# Tuning an antibody Fv against DNA polymerase III subunit delta

The starting design is an antibody Fv that sits mainly against helices of its target, DNA polymerase III subunit delta from Lewinellaceae (possibly one domain of it). Every structure and outcome here is a computed prediction rather than a laboratory measurement.

Target: MLPFNLIGQPERSDALARLSPARDLPLLVVYYGELSRRAFLQRILAAAGYRDPGTELHLLEWPLDQPLDLAGLVRELAVTKVILFGYDPGRLGLHFEVANYFPLQLGGVRYLLADSLEFIEQTKEAGDSRAAGALWNAVKQGFTRKQ

Starting design: VH: EVQLVQSGAEVKKPGASVKVSCKASGYTFIGAEIYWVRQAPGQGLEWIGEIVPLIEFENFNEKFKSRATLTVDTSTSTAYLELSSLRSEDTAVYYCAREDEDDYWGQGTLVTVSS VL: DIQMTQSPSSLSASVGDRVTITCKASQNRVFNEAWFQQKPGKAPKGLIRSIDDLDSGVPSRFSGSGSGTDFTLTISSLQPEDFATYYCQQQVGSEGTFGQGTKVEIK

The predicted pose of the binder on its target:
């Protein structure tokens, strides 16, 4: 017999289990793929002032097509900033229309939607820096460690 | 004191190249971002491009993309702008700048292109 | 690409006057806009970033505002040291476009 509470929150419980128990970190980054293979993500975070991302922010590896109660997760973690790489906002329970790289302040939390890391990395390596540039410019606008 | 110190004035002929240096002094790390702006005599500011060496990123105003090269030597804290195929219209004061908590600008480098 | 058009191109005002300089973006995509001051023979100096955030050490008589395509710099009580040219800048996407400048002369 499944517990009543488990049935109601399976995706959020799975996400929390992947994360540090810390509740004083300012930033949640949600991305797909192994972090060790995401050199560009690591470099962006370092340029933003997060010298040790594993201890200074929440890094969540999450499937692009798996639902998540993101609002609930954000409240539980007490983060004030969220960056999402390649997600459909509707699958994360977000019901707003905003373009990628246009930061949104909602409920005391600043959100940034971006292309997938794979897309950003592949286009940058092919000589098209528009997505990487848009990402960096948006990160400077309220997602650095000092902000 | 944090300063950006640029190389001295240059006089060039049309068709030549110029390389302007921008050295950070003090304790400011320049590996995050440096951008370049020029100002022709009596004119406004024109953004040339930016470099963020830590993320291996360079970006240019389309006007300059085919002729400009931005580099940074992090071991000497020095940024460089190289502009090739110079024309008389490239006569300007060239500035390097860095954006951090505070805004820092070099003193400017006059490049004169004349035959 | 986003163009930034400043107005007026120049103005004259007396000490104590309220001065307003405007900057209009060619597209409604500007969420990061800055203001710079430049005195003759000197490099530009940052005044305001992120539309309305004063840079360190900038007097409180300077303020910025704006939304959509329209942005303003206001000097609430002009001082003799405010004689300068002022530039707006946007930094959205892959460019950092400046306005053409506004020269402020004090009578």
């Amino acid at each position: 017999m499944l517990p009543f509470n488990l049935i109601g929150q399976p995706e959020r419980s799975d996400a929390l289990a992947r994360l540090s128990p810390a509740r004083d970190l300012p930033l949640l980054v949600v991305y797909y793929g192994e972090l060790s293979r995401r050199a560009f993500l690591q470099r962006i975070l370092a340029a933003a002032g997060y010298r040790d991302p594993g201890t200074e922010l929440h890094l969540l590896e999450w499937p692009l097509d798996q639902p998540l109660d993101l609002a609930g997760l954000v409240r539980e973690l007490a983060v004030t900033k969220v960056i999402l790489f390649g997600y459909d906002p509707g699958r994360l329970g977000l019901h707003f229309e905003v373009a990628n790289y246009f930061p949104l302040q909602l409920g005391g939390v600043r959100y940034l939607l971006a292309d997938s890391l794979e897309f950003i990395e592949q286009t940058k390596e092919a000589g098209d820096s528009r997505a990487a540039g848009a990402l960096w410019n948006a990160v400077k606008q309220g997602f650095t460690r000092k902000q | 004191e944090v300063q950006l110190v640029q190389s001295g004035a240059e006089v060039k002929k049309p068709g030549a190249s110029v390389k302007v240096s921008c050295k950070a002094s003090g304790y400011t790390f320049i590996g995050a971002e440096i951008y370049w702006v020029r100002q022709a005599p009596g004119q406004g500011l024109e953004w040339i491009g930016e470099i963020v060496p830590l993320i291996e990123f360079e970006n240019f105003n389309e006007k300059f993309k085919s002729r400009a090269t931005l580099t940074v030597d992090t071991s000497t804290s020095t940024a460089y702008l190289e502009l090739s195929s110079l024309r008389s219209e490239d006569t300007a004061v060239y500035y390097c700048a860095r954006e951090d908590e505070d805004d820092y600008w070099g003193q400017g480098t006059l490049v004169t292109v004349s035959s | 690409d986003i163009q930034m058009t400043q107005s007026p191109s120049s103005l004259s005002a007396s000490v104590g006057d309220r001065v307003t300089i405007t900057c209009k973006a060619s597209q409604n995509r500007v969420f990061n806009e800055a203001w710079f001051q430049q005195k003759p023979g000197k490099a530009p100096k940052g005044l305001i970033r992120s539309i309305d955030d004063l840079d360190s050490g900038v007097p409180s008589r300077f303020s910025g505002s704006g939304s959509g395509t329209d942005f303003t710099l206001t000097i609430s009580s002009l001082q003799p040291e405010d004689f300068a040219t002022y530039y707006c800048q946007q930094q959205v996407g892959s460019e950092g476009t400046f306005g053409q400048g506004t020269k402020v002369e004090i009578k």

Binder residues are marked HC (heavy chain) or LC (light chain), and unmarked residues belong to the target. Numbering is sequential along each chain.

CDR-H2 covers R43, I44, A46, A47, A132 and W136. HC E33 and HC E101 form salt bridges with K140 and K146, while the light chain meets F102, P103, N137 and Q141. This design is the current lead until a variant outranks it.

## Step 1: HC I55W, HC E58D, LC G93L

In CDR-H2, HC I55 touches R43, I44, K124 and W136, while HC E58 has no steady contact. LC G93 in CDR-L3 hydrogen-bonds to N137 through the backbone. Would ordering this variant give a better binder?

Yes, a far better one is predicted, and it becomes the current lead. HC W55 adds F40 and A132, probably filling a hydrophobic pocket more completely. LC L93 adds F102 and A134, HC D58 grazes S129, and HC N59 now hydrogen-bonds to S129. The three mutations share the credit.

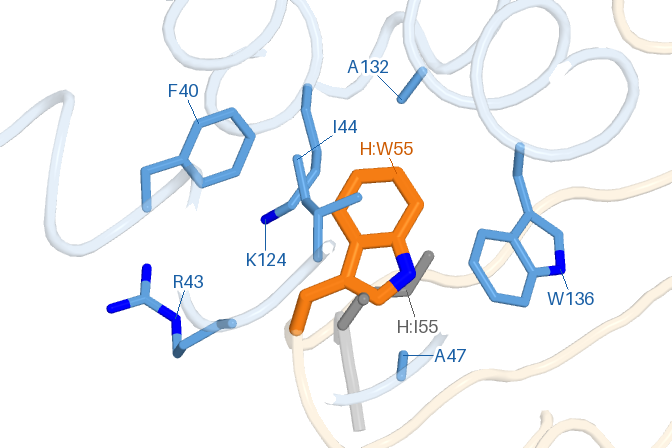
HC I55W among F40, R43, I44 and W136, with the old side chain gray, the new one orange and target residues blue. Only one of the repeated predictions is pictured each time, with dashes for its possible hydrogen bonds; the discussion ignores those that don't recur across predictions.

## Step 2: HC F57I, HC N59L

In CDR-H2, HC F57 lies against A132, G133 and W136, and HC N59 hydrogen-bonds to S129. How do these mutations alter the interaction?

The predicted interaction is greatly diminished. HC I57 trades G133 for K124, and HC L59 touches S129 and G133 but cannot form the hydrogen bond. A flat ring may suit this small-residue helix face better than a branched chain.

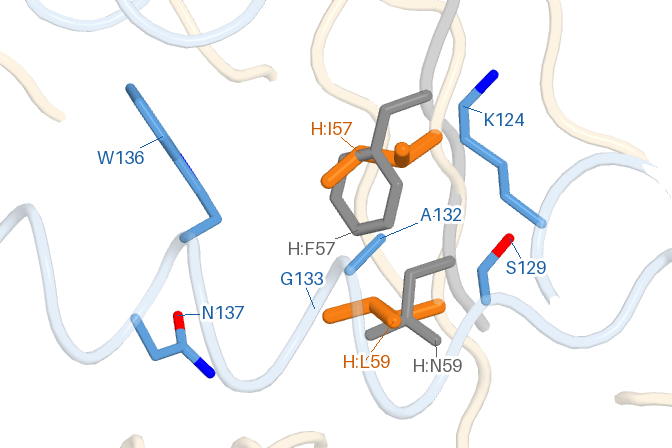
HC F57I and HC N59L beside S129, A132, G133 and W136.

## Step 3: HC W55I, LC F31Y, LC Q91E

HC W55 occupies the F40 pocket, LC F31 in CDR-L1 rests on F102 and P103, and LC Q91 in CDR-L3 touches N137. How should this variant rank?

It is predicted far below the lead. HC I55 gives up F40, K124 and A132, and LC Y31 only brushes Y101 and Q141. LC E91 gains a salt bridge to K140, apparently too little to offset the lost packing.

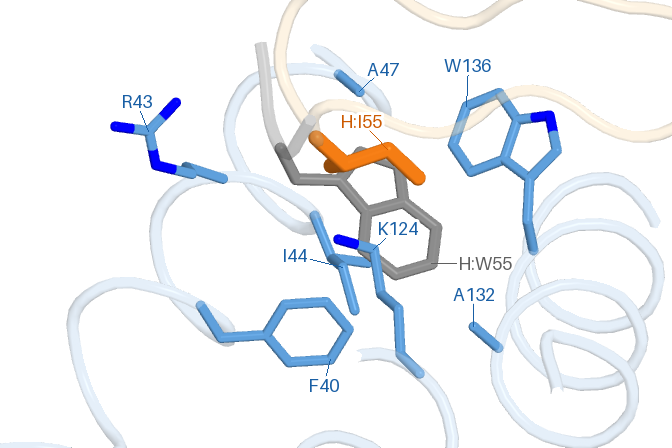
HC W55I among F40, R43, I44, A132 and W136.

## Step 4: HC E101R, LC F31W, LC N32G

HC E101 in CDR-H3 hydrogen-bonds to the Q147 backbone. LC F31 covers F102 and P103, and LC N32 hydrogen-bonds to Q141. Would dropping this variant mean missing a better binder?

No, predicted binding declines. LC W31 adds Q141, but LC G32 hardly reaches it. HC R101 touches Q147 without the hydrogen bond, and its positive charge may be unwelcome near K146.

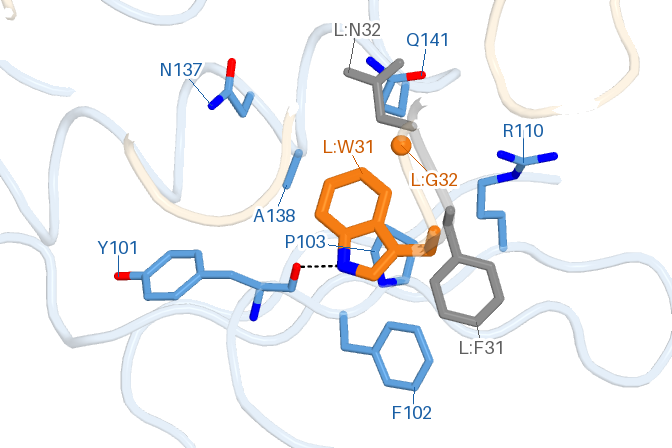
LC F31W and LC N32G near F102, P103 and Q141.

## Step 5: HC E33W, LC R29Y, LC S94E

HC E33 in CDR-H1 hydrogen-bonds to W136 and pairs with K140. LC R29 in CDR-L1 touches F102, and LC S94 in CDR-L3 meets R130 and G133. Is this variant worth ordering?

No, it is predicted to bind far worse. It cannot be placed reliably on the target, so contacts offer no explanation. Replacing a charge-paired glutamate with a bulky ring is one plausible cause.

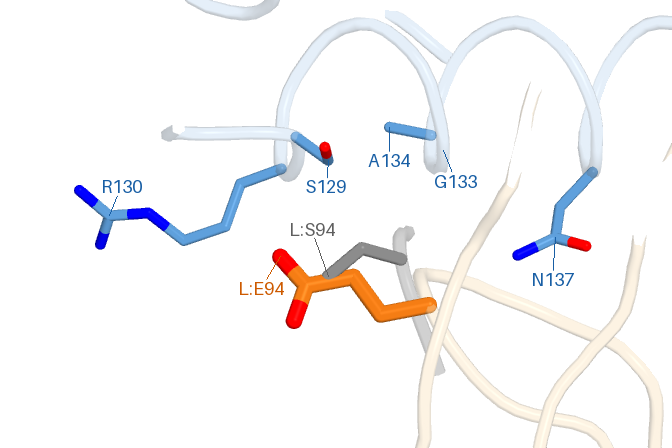
LC S94E with R130, G133 and A134.

## Step 6: HC N59G, HC E101Q

HC N59 hydrogen-bonds to S129, and HC E101 to the Q147 backbone. What happens to the interaction?

It weakens sharply in the prediction. HC G59 loses S129, and HC F57 slips off W136. HC Q101 still finds a backbone partner in R145, which makes the missing asparagine the likelier cause.

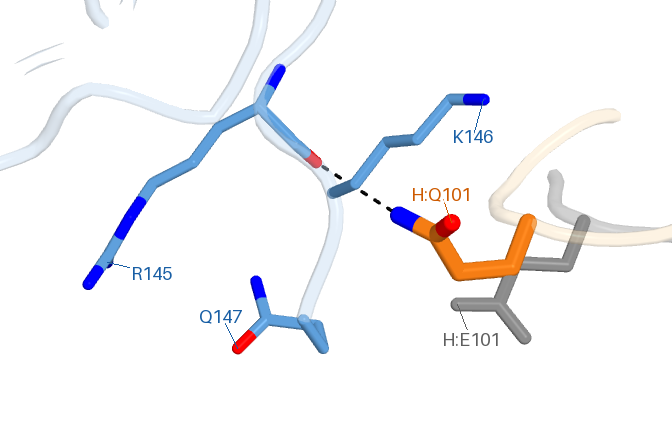
HC E101Q beside R145, K146 and Q147.

## Step 7: HC N59S, HC E101S, LC N32D

The original residues hydrogen-bond to S129, Q147 and Q141, respectively. Where does this variant rank?

Its predicted rank is far below the lead, with no dependable binding position. Serine may be too short to replace those bonds, but there are no contacts to confirm this.

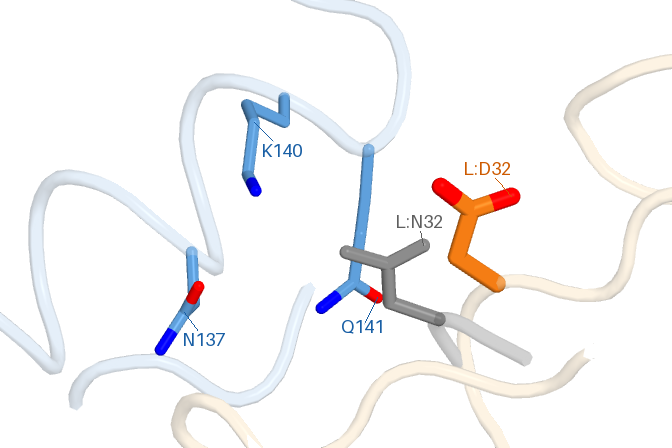
LC N32D with N137, K140 and Q141.

## Step 8: HC F57W, LC E33D, LC S50N

HC F57 covers A132, G133 and W136. LC E33 in CDR-L1 has no steady contact, and LC S50 in CDR-L2 grazes Q141. Would skipping this variant forfeit a better binder?

No, expected binding falls steeply. HC W57 adds K124, LC D33 stays clear and LC N50 brushes K140. Packing loosens at HC E33, HC N59 and LC V92, so the larger ring may disturb the overall fit.

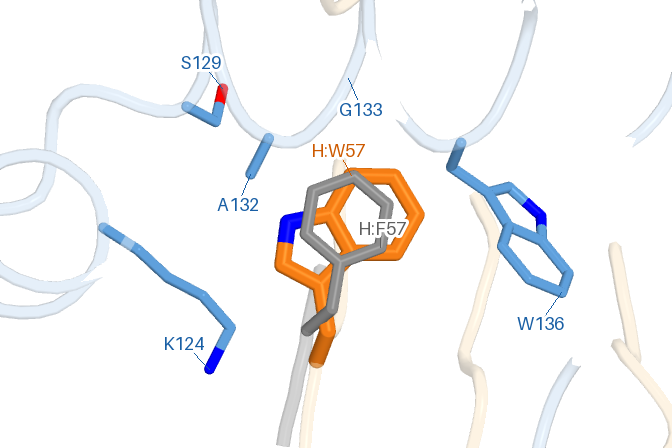
HC F57W against K124, A132, G133 and W136.

## Step 9: HC G31Y, HC L54I, LC L93G

HC G31 in CDR-H1 has no steady contact, HC L54 in CDR-H2 touches A46 and A47, and LC L93 meets F102, A134 and N137. Would ordering this variant improve on the lead?

Yes, it is predicted to bind better and becomes the current lead, keeping HC W55 and HC D58. HC Y31 reaches A46 and R51, plausibly adding useful surface, and HC I54 lies against R43 and A47. HC D100 gains a salt bridge to K146. LC G93 keeps the backbone bond to N137, so leucine seems dispensable there.

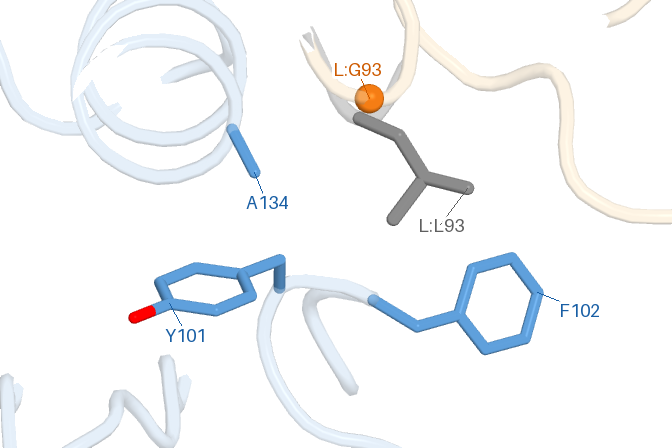
LC L93G near Y101, F102 and A134.

## Step 10: HC E50V, HC F57L, LC S94D

HC E50 in CDR-H2 pairs with K140, HC F57 covers A132, G133 and W136, and LC S94 touches R130. How does the interaction change?

It is predicted to diminish. HC V50 loses the salt bridge and HC L57 loses G133. These losses seem to outweigh the contacts that LC D94 adds with G133 and A134.

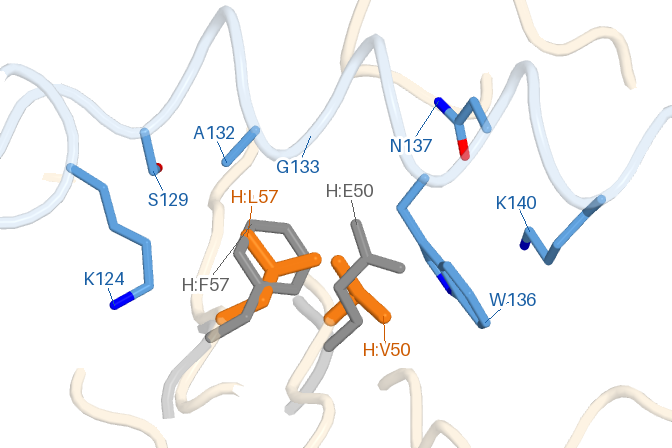
HC F57L and HC E50V near A132, G133, W136 and K140.

## Step 11: HC F57W, LC E95I

HC F57 rests on A132, G133 and W136, while LC E95 in CDR-L3 grazes N137. How does this pair rank?

The prediction puts it below the lead. HC W57 shifts toward K124 and S129 and leaves W136, while LC I95 has no steady contact. Tryptophan again looks like a poorer fit than phenylalanine.

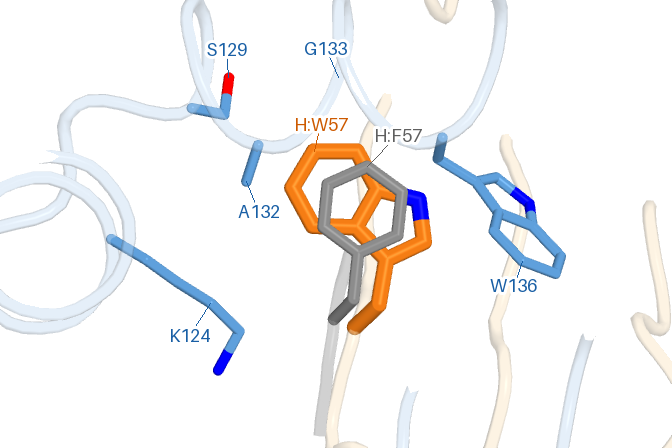
HC F57W with K124, S129, A132, G133 and W136.

## Step 12: LC F31Y, LC G96W

LC F31 touches F102, P103 and Q141, while LC G96 in CDR-L3 has no steady contact. Would dropping this pair mean missing a better binder?

Yes, it is predicted to bind better, and both mutations join the current lead. LC Y31 leaves F102 but adds N137, A138 and a backbone hydrogen bond with Q141. LC W96 hydrogen-bonds to N137. Aromatics with polar groups may suit this amide-rich patch, although step 3 suggests the tyrosine depends on its surroundings.

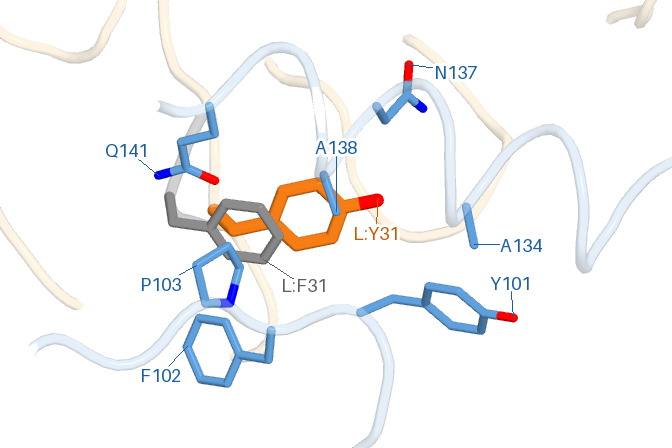
LC F31Y near F102, P103, N137, A138 and Q141.

## Step 13: HC Y31W, LC G93M, LC E95D

HC Y31 lies against A46 and R51, LC G93 bonds to N137, and LC E95 grazes it. Would this order deliver a better binder?

No, a far worse one is expected. HC W31 and LC D95 have no steady contacts, and HC I54 loses R43. LC M93 reaches Y101, F102 and A134 but drops the N137 bond that both glycine and leucine kept, which may add to the cost.

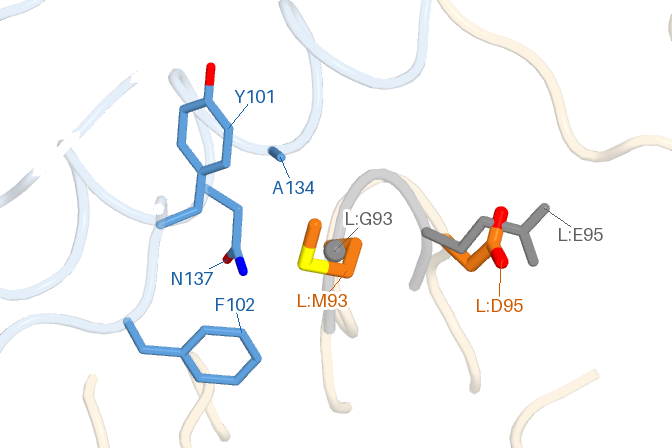
LC G93M and LC E95D near Y101, F102, A134 and N137.

## Step 14: HC V52L, LC N32T, LC S94G

HC V52 in CDR-H2 touches W136, LC N32 touches Q141, and LC S94 meets R130 and G133. What do these mutations do to the interaction?

They greatly weaken it in the prediction. LC T32 retains Q141, but LC G94 loses R130. HC L52 adds A47 and may crowd HC W55, which gains L135 and a bond to the F40 backbone but leaves K124 and W136.

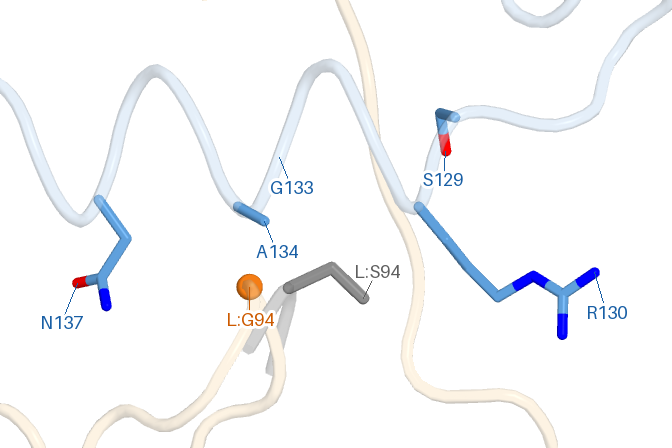
LC S94G beside R130, G133, A134 and N137.

## Step 15: HC E101Q, LC Q91S, LC W96L

HC E101 pairs with K146, LC Q91 touches N137, and LC W96 hydrogen-bonds to N137. Where does this variant stand?

It is predicted about level with the lead, which stays. LC S91 retains N137, but LC L96 loses its contact and both K146 salt bridges disappear. The contacts do not explain the tie, though it suggests these bonds are not essential.

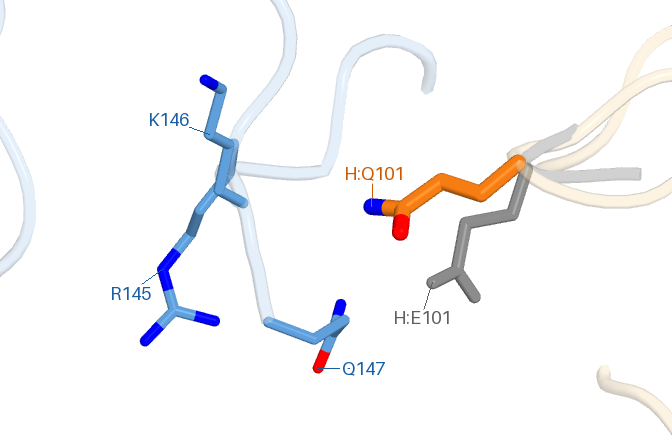
HC E101Q near R145, K146 and Q147.

## Step 16: HC Y31R, LC N32E

HC Y31 covers A46 and R51, and LC N32 touches Q141. Would leaving this pair out sacrifice a better binder?

No, predicted binding drops. HC R31 loses A46 and brings a positive charge close to R51, probably causing repulsion. LC E32 retains Q141, but both K146 salt bridges are lost.

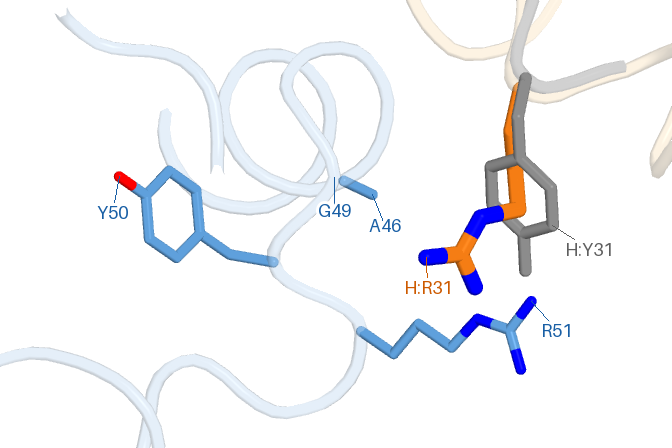
HC Y31R near A46 and R51.

## What this target wants

The best design comes from step 12 and carries HC G31Y, HC L54I, HC I55W, HC E58D, LC F31Y and LC G96W. It is predicted to bind far better than the start, with a confidently modelled interface.

Final design: VH: EVQLVQSGAEVKKPGASVKVSCKASGYTFIYAEIYWVRQAPGQGLEWIGEIVPIWEFDNFNEKFKSRATLTVDTSTSTAYLELSSLRSEDTAVYYCAREDEDDYWGQGTLVTVSS VL: DIQMTQSPSSLSASVGDRVTITCKASQNRVYNEAWFQQKPGKAPKGLIRSIDDLDSGVPSRFSGSGSGTDFTLTISSLQPEDFATYYCQQQVGSEWTFGQGTKVEIK

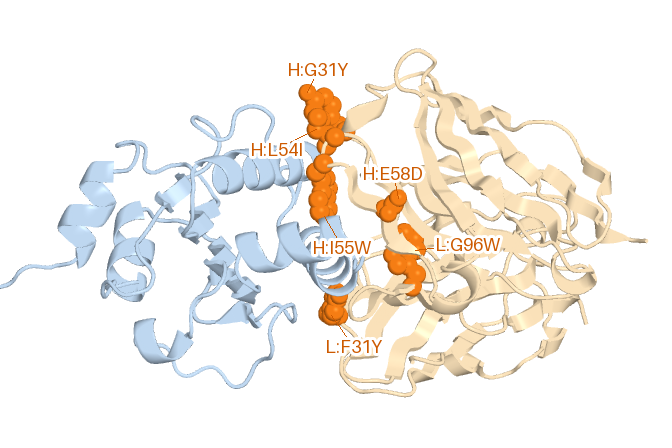
The final complex, with the target pale blue, the binder pale orange and side chains that differ from the start as orange spheres.

Mutations always came in groups, so preferences at single positions are inferences. The predictions favor a CDR-H2 core with tryptophan at HC 55 between F40 and W136, phenylalanine at HC 57 over A132 and G133, and a compact valine at HC 52. Tyrosines at HC 31 and LC 31 cover the flanks, at R51 and P103.

Around this core, they favor asparagine at HC 59 for S129 and at LC 32 for Q141, serine at LC 94, and a backbone bond from LC 93 to N137. Acidic HC E33 and HC E99 complement K140, while the K146 salt bridges and LC W96 look more negotiable.

The predictions argue against shrinking HC W55, replacing HC F57 or HC N59, stripping acids from around K140, or placing arginine beside R51 or K146.